# An antibody Fv against a PadR family regulator

## The starting design and how it sits

The starting design is an antibody Fv directed at a DNA-binding PadR family transcriptional regulator from Streptosporangiales.

Target sequence: MPRGTSEVSEPMFFVLTALLNGPLHGHAISKLIQELSNGRVRPSVGTLYGILERLHERGVIAVDREETVNGRNRRYFRITDEGQALVEAEARRMQDAAALVLRLSPGQAQAWGLWGQASRAGKGPLGTGPGWRAPGGALVPGIARG

Starting design: VH: QVQLQESGPGLVKPSETLSLTCTVSGFSLSSNSLHWVRQAPGKGLEWLGVIYRSGKTHYNTPFTSRLTISVDTSKNQFSLKLSSVTAADTAVYYCAREILLTLDHWGQGTLVTVSS VL: EIVLTQSPDFQSVTPKEKVTITCRASQSDEFVIHWYQQKPDQSPKLLIKHDSTLHSGIPSRFSGSGSGTDFTLTINSLEAEDAATYYCQQNDYFPVTFGQGTKLEIK

A model of the two together, with the target as the first chain:
């Protein structure tokens, strides 16, 4: 059984990533993770603090400092050495998984893009080629035999 | 195993200084800050102030001239002093630990009565 | 100062009923609400944090929701032990403020 508490959810990954270049307060973290995830990770403020609490309990982030700006009580968070190691290990796992897909994908996926890659931003290069024309006898997504 | 315990005199005369200590254990001061909150009998919760691990403090507006919160990290103790007390300062006084904006552990509270 | 106004001040409730307590903030700002339960002669106990996250050890019949200026604590299927006073709180702005409290009693 993998350690359930050692797993990194997608929102946790983006929070740790956002902190790699220095401390940020909660609102800045929220804004940056939305940018880094192309809008896919958009937790509410309450949800974000739940994520921060779990990361803090795991020792992968810490409070860096507290400031008051215009009456606003700002808590800055930083990634710890343990947190940096965690996000780097997760990045390596993702890289290995991506390499596996590329190794097992038919080389034809890229050739298909020349004729019928109507595939789209989120699904194009990663998903492969055409899903709507038959390659070698298949009716759907561009590749046969399969 | 986080523990907070308020202590101090239960009776204080008007015009004198109320002085309380909060002894803490089970957490590092580097992890967060400590708040003082009071509750007059039959009334709601009133925030008094906070002290951060840096020693920086913030006080509620009505108390800025009378309240001092301090910390002795070598003893794991926090102190509250409230000068020039009146009967309106009669309350149960709590210390509470903050983590991520929440007051997640509170002491049991100590009643302070201001009476002649 | 952010004023938090709770409603109702008091409610007499029957076990098993759904209970809703509201907390309204005087300004619409970026902040989160926390909820505390205080039983007679006891210290407050953290119940809900960051609008909607249940604190460790708190029964799932409690839930929180809301945004902007309007926040709600809900108790689904009230139990007798839930008779207490409930406070909302914000700690994003100084001074830190609490709502005035909502007392729940069992009929």
């Amino acid at each position: 059984m993998p350690r359930g508490t050692s797993e990194v959810s997608e929102p946790m990954f983006f929070v740790l990533t956002a902190l790699l270049n220095g401390p940020l307060h909660g609102h800045a973290i929220s804004k940056l993770i939305q940018e880094l995830s192309n809008g896919r990770v958009r937790p509410s403020v309450g949800t974000l603090y739940g994520i921060l609490e779990r990361l803090h309990e795991r020792g992968v982030i810490a409070v860096d400092r507290e400031e008051t700006v215009n009456g606003r009580n700002r808590r800055y968070f930083r990634i710890t050495d343990e947190g940096q190691a965690l996000v780097e290990a997760e990045a390596r796992r993702m890289q290995d998984a991506a390499a596996l897909v590329l190794r097992l994908s038919p080389g034809q996926a890229q050739a298909w893009g020349l004729w019928g890659q109507a595939s789209r931003a989120g699904k194009g290069p990663l998903g492969t080629g055409p899903g709507w024309r038959a390659p070698g006898g298949a009716l759907v997504p561009g590749i046969a035999r399969g | 195993q986080v523990q907070l315990q308020e202590s101090g005199p239960g009776l204080v005369k008007p015009s004198e200084t109320l002085s309380l200590t909060c002894t803490v254990s089970g957490f590092s001061l580097s992890s967060n800050s400590l708040h003082w909150v009071r509750q007059a009998p039959g009334k709601g919760l009133e925030w008094l102030g906070v002290i951060y691990r840096s020693g920086k403090t913030h006080y509620n507006t009505p108390f800025t001239s009378r309240l001092t919160i301090s910390v002795d990290t070598s003893k794991n103790q926090f102190s509250l002093k409230l000068s020039s007390v009146t009967a309106a300062d009669t309350a149960v006084y709590y210390c509470a630990r903050e983590i991520l904006l929440t007051l997640d552990h509170w002491g049991q509270g100590t009643l302070v009565t201001v009476s002649s | 100062e952010i004023v938090l106004t709770q409603s109702p001040d008091f409610q007499s409730v029957t076990p098993k009923e759904k209970v809703t307590i509201t907390c309204r903030a005087s300004q619409s700002d970026e902040f989160v609400i926390h909820w505390y339960q205080q039983k007679p002669d006891q210290s407050p106990k953290l119940l809900i944090k960051h609008d909607s996250t249940l604190h460790s050890g708190i029964p799932s019949r409690f839930s929180g929701s809301g945004s902007g200026t309007d926040f709600t604590l809900t108790i689904n299927s009230l139990e007798a032990e839930d008779a207490a006073t409930y406070y909302c709180q914000q700690n994003d702005y100084f001074p830190v403020t609490f709502g005035q409290g909502t007392k729940l009693e069992i009929k």

All structures here are computed, and effects on binding are predicted from them rather than measured. Binder residues carry H: (heavy chain) or L: (light chain), and target residues have no prefix. Numbering is sequential along each chain, following no antibody scheme.

In CDR-H3, H:E98 forms a salt bridge with R75, H:L100 rests against E53 and F77, and H:L101 against Y49 and R75. CDR-H2 reaches V63, E66, T68 and N73. The light chain covers the helical residues V45, G46 and Y49, pairs framework L:K49 with E53, and runs CDR-L3 along G71 to N73.

## The heavy-chain loops CDR-H2 and CDR-H3

The H:L100Y candidate is expected to bind less avidly than the starting design. Leucine lies against E53 and F77, whereas the tyrosine variant cannot be placed reliably on the target. The ring may be too bulky for this spot.

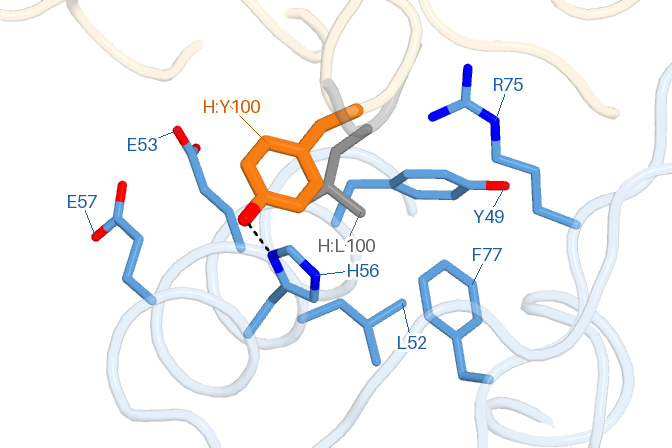
H:L100Y near E53, H56 and F77, with the old side chain gray, the new one orange and target residues blue. The close-ups each come from a single predicted structure, whose polar contacts are dashed; the text goes by what most predictions agree on, which may be fewer bonds.

With H:E98T, the prediction is looser binding. Threonine is short and neutral, so it probably cannot replace the salt bridge to R75, and the complex has no dependable modelled arrangement.

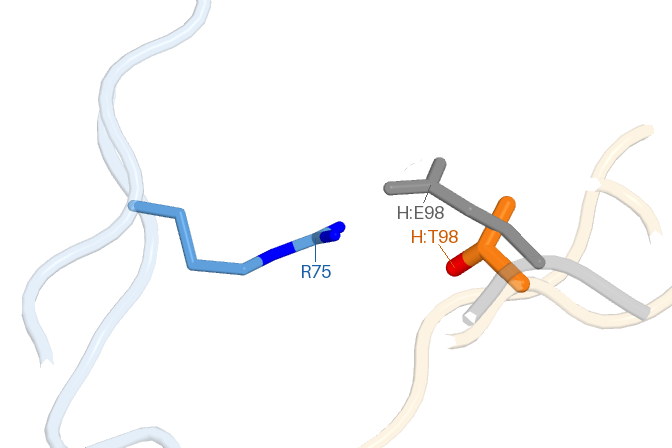
H:E98T beside target R75.

If the binder acquires H:K56L, the complex is predicted to be less stable. This CDR-H2 lysine only grazes T68, yet the leucine variant's placement is uncertain. So faint a contact does not explain the loss.

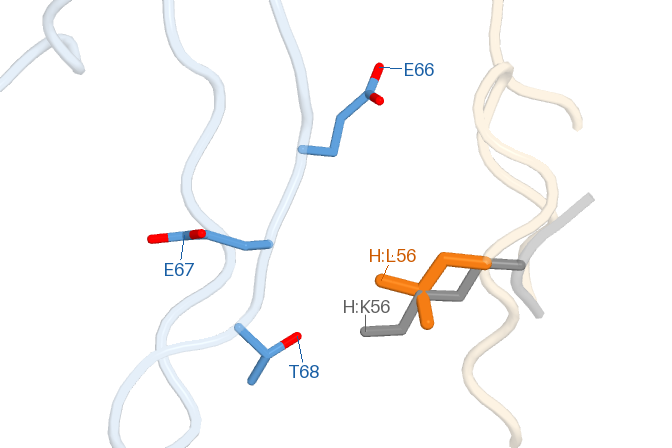
H:K56L beside target E66, E67 and T68.

The candidate combining H:Y52R and H:E98R is expected to bind less avidly. H:Y52 lies against E66 and hydrogen-bonds to N73, while H:E98 pairs with R75. No clear binding mode emerges with the arginines. Repulsion between H:R98 and R75 is plausible, though either substitution could contribute.

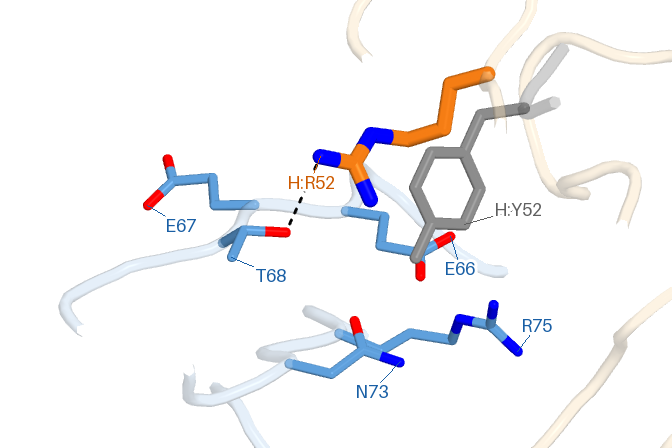
H:Y52R with target E66, T68, N73 and R75.

For H:L100I, the prediction is much tighter binding, and this candidate becomes the running best. Isoleucine keeps the contacts with E53 and F77 and adds H56, while L:H50 now also meets E53. The two side chains are the same size, so shape is the likely cause: branching nearer the backbone seems to suit this face of the helix.

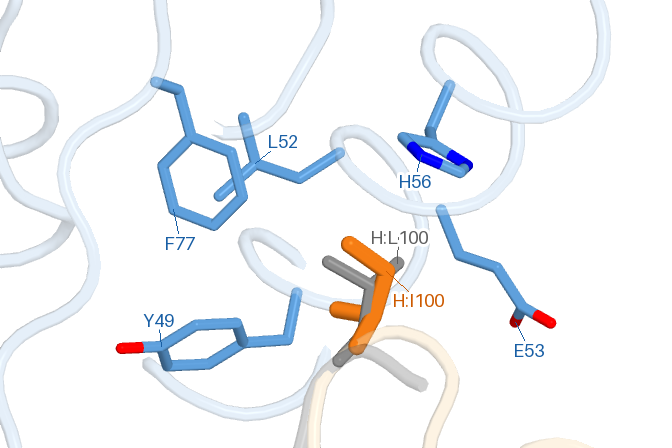
H:L100I among target Y49, L52, E53, H56 and F77.

## The light-chain loops and CDR-H1

With L:V32M and L:H50G together, the modelled complex is less stable than the running best. Methionine touches V45 and Y49 as valine does. Glycine, however, gives up the histidine's packing against G46, Y49 and E53, keeping only a brush with G46. The missing ring is the likelier cause, but neither substitution is tested alone.

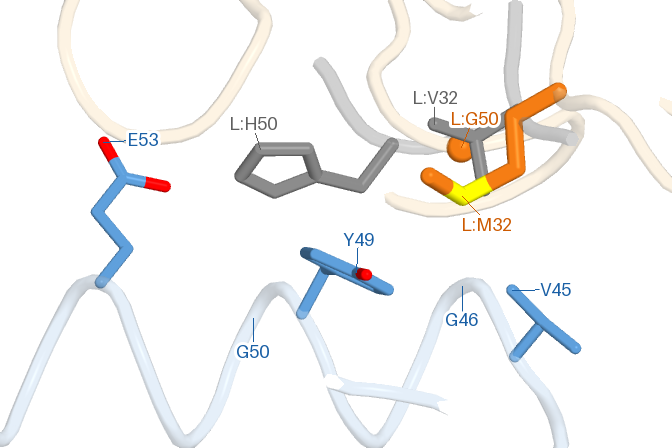
L:V32M and L:H50G with target V45, G46, Y49 and E53.

The candidate carrying H:N32D and L:F94L is expected to bind more avidly, and both substitutions are carried forward. In CDR-H1, aspartate just reaches H56, where asparagine has no consistent contact. In CDR-L3, leucine preserves phenylalanine's backbone hydrogen bond to G71 and its packing against N73. Elsewhere, H:H58 loses its hold on T68. These changes neither explain the gain clearly nor show which substitution supplies it.

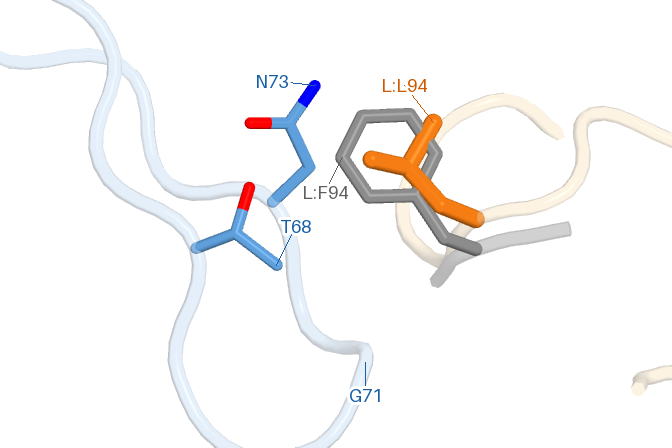
L:F94L beside target T68, G71 and N73.

## The heavy chain near H56 and V63

With H:H58Y and H:I99H, predicted binding is about the same, so the running best stands. Both original residues touch the target only lightly. H:Y58 now leans on R65, and H:H99 meets E53, H56 and E57, hydrogen-bonding to H56. But the binder shifts, taking H:Y52 off E66 and N73 and breaking the bond from H:R53 to V63. Gains and losses may cancel.

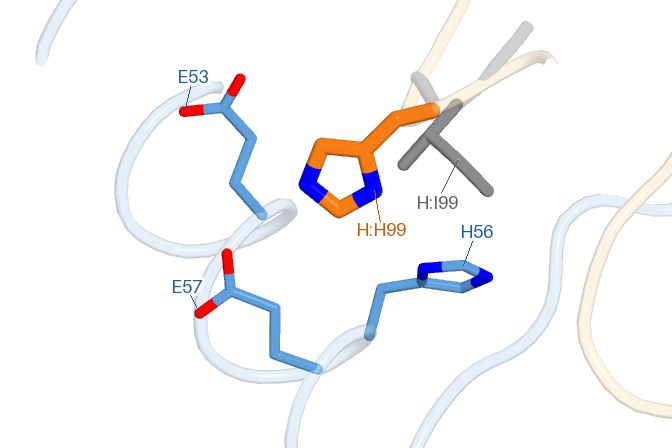
H:I99H beside target E53, H56 and E57.

If the binder takes on H:R53P and H:I100W, the complex is predicted to be far less stable. The variant finds no convincing fit. Proline cannot reproduce the arginine's hydrogen bonds to the backbone of V63 and D64, and tryptophan may crowd E53, H56 and F77. Crowding would agree with the tyrosine result, although the two effects cannot be separated here.

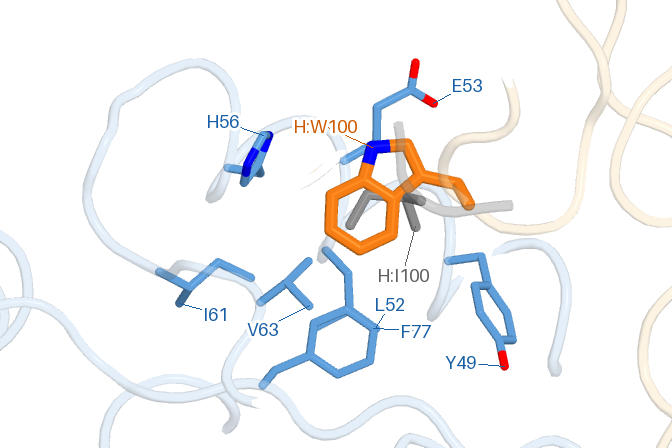
H:I100W among target L52, E53, H56, V63 and F77.

## CDR-L3 and CDR-H3 around R75

The L:N91S candidate is expected to bind more avidly and becomes the running best. Serine, like asparagine, hydrogen-bonds to R75 through both backbone and side chain, but the binder settles differently. H:S30 and H:D32 gain hydrogen bonds to H56, and H:D32 meets A62, while CDR-H2 loses its bonds to N73, V63 and D64. The smaller side chain may be what allows this seating.

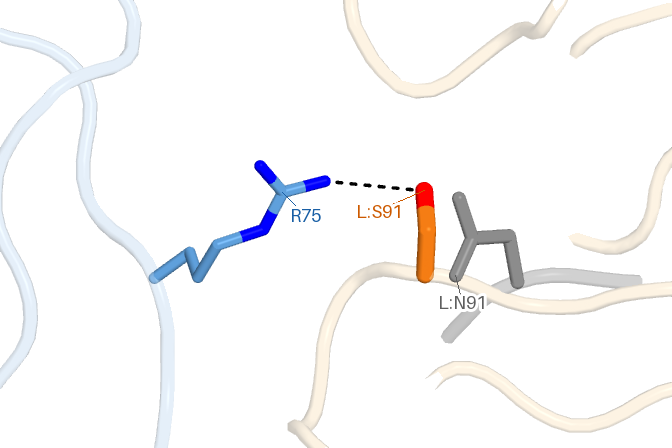
L:N91S beside target R75.

For H:E98Q with L:L94K, the prediction is much looser binding. In the running best, H:E98 pairs with R75 and L:L94 now lies against E66 and R75. The variant yields no trustworthy structure. It removes a negative charge and adds a positive one beside the same arginine, and either change could be costly.

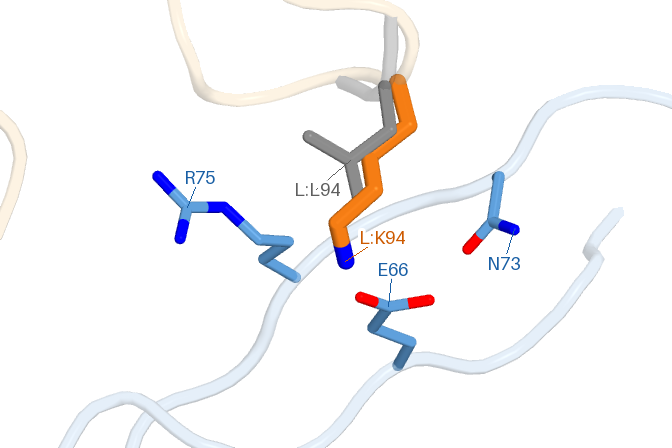
L:L94K laid onto the earlier design's pose, with target E66, N73 and R75.

With L:L94K alone, the modelled complex is also far less stable. Lysine leaves E66 and R75 for T68, and its backbone hydrogen bond moves from N73 to G71. The shifted binder gains contacts around Y49 but loses those of H:D32 with H56, A62 and V63. A positive charge seems poorly tolerated beside R75, even with E66 nearby.

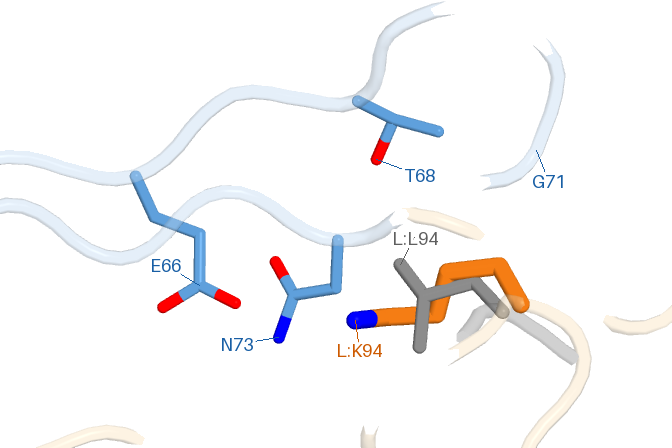
L:L94K with target E66, T68, G71 and N73, the old binder laid onto the new pose.

The candidate with only H:E98Q is expected to bind far less avidly. Its position on the target is unresolved. Glutamine has nearly the shape of glutamate but cannot form the salt bridge to R75, which points to charge as the requirement. Each half of the earlier pair is therefore damaging by itself.

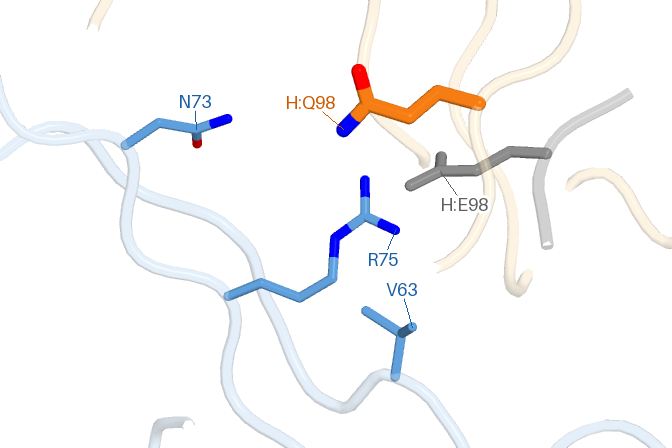
H:E98Q with target V63, N73 and R75.

With H:E98A and H:L101H, predicted binding is much looser. Alanine removes the charged partner of R75, histidine puts a polar ring where leucine touches F77, and no reliable complex results. The lost charge could suffice, so this says little about H:L101 itself.

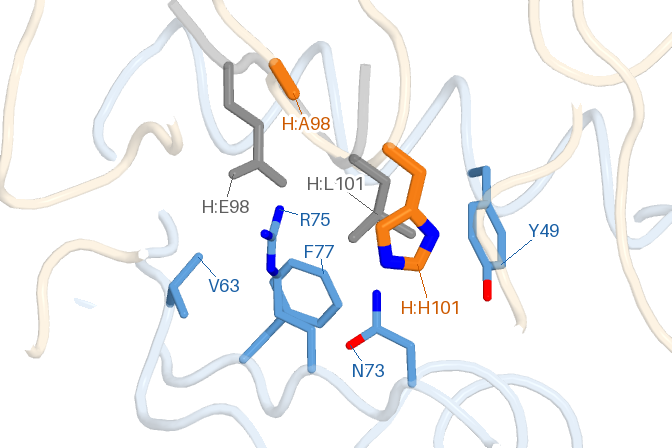
H:E98A and H:L101H with target Y49, R75 and F77.

## The margins of CDR-H3 and CDR-L1

If the binder acquires H:I99T, the complex is predicted to be about as stable as before, and isoleucine stays. Both side chains merely skim H56, which probably explains why a smaller, more polar residue makes little difference.

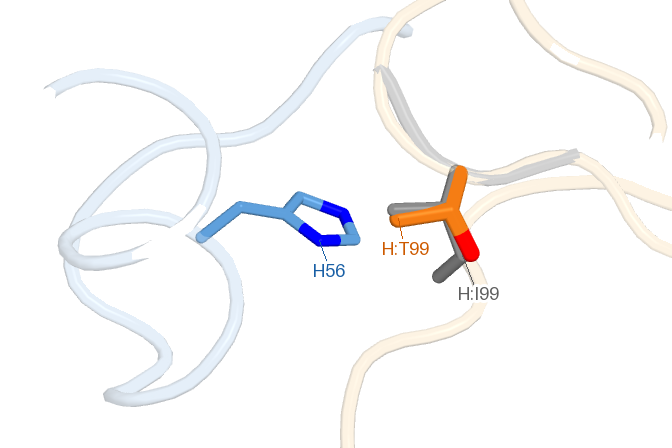
H:I99T beside target H56.

The L:S28R candidate is expected to bind less avidly than the running best. Neither residue contacts the target consistently, yet the binder moves. H:L101 gains Y49 and R75, while CDR-H1 loses its hydrogen bonds to H56 and its packing against A62. No direct contact accounts for that movement.

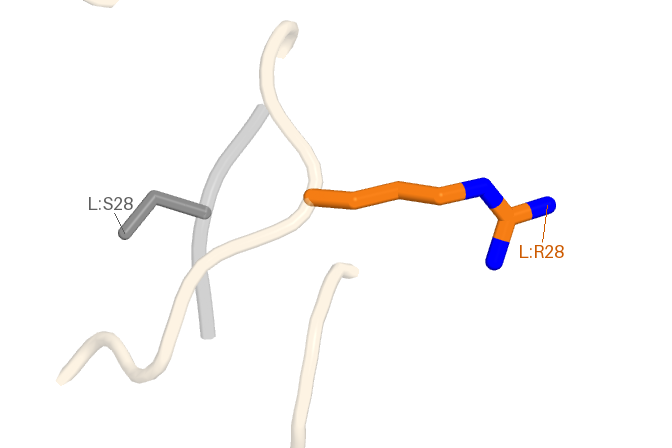
L:S28R with the old binder laid onto the new pose and no target residue near enough to draw.

## The whole interface

The best design in the series carries H:N32D, H:L100I, L:N91S and L:F94L, and is predicted to bind far more tightly than the start, through a confidently modelled interface.

Final design: VH: QVQLQESGPGLVKPSETLSLTCTVSGFSLSSDSLHWVRQAPGKGLEWLGVIYRSGKTHYNTPFTSRLTISVDTSKNQFSLKLSSVTAADTAVYYCAREIILTLDHWGQGTLVTVSS VL: EIVLTQSPDFQSVTPKEKVTITCRASQSDEFVIHWYQQKPDQSPKLLIKHDSTLHSGIPSRFSGSGSGTDFTLTINSLEAEDAATYYCQQSDYLPVTFGQGTKLEIK

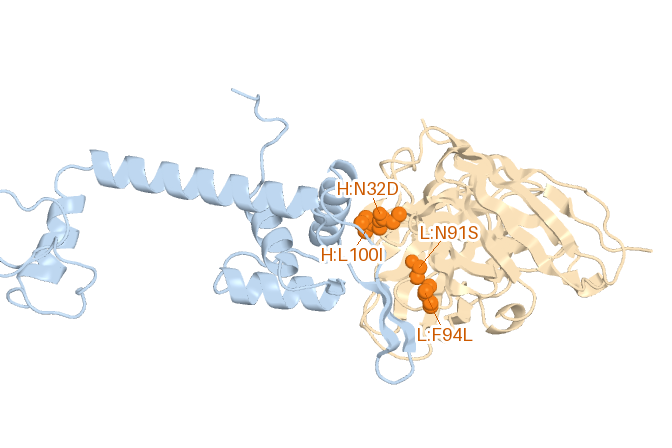
The final complex, with the target pale blue, the binder pale orange and side chains that differ from the start as orange spheres.

The predictions favor a binder anchored by H:E98 and H:I100. R75 calls for a negative partner: every candidate without that glutamate fares worse, even the one with glutamine. The patch formed by Y49, L52, E53, H56 and F77 prefers a compact, branched aliphatic side chain, with isoleucine well ahead of leucine.

Around these anchors, the predictions favor small, polar L:S91 and nonpolar L:L94 beside R75, and H:D32 against H56, although the last two are introduced only as a pair. L:H50 appears worth keeping against the helix, while H:I99 tolerates threonine. They disfavor large aromatic rings in place of H:I100, added positive charge near R75, and the peripheral substitutions H:K56L and L:S28R, which show that a position with little target contact is not necessarily free to change.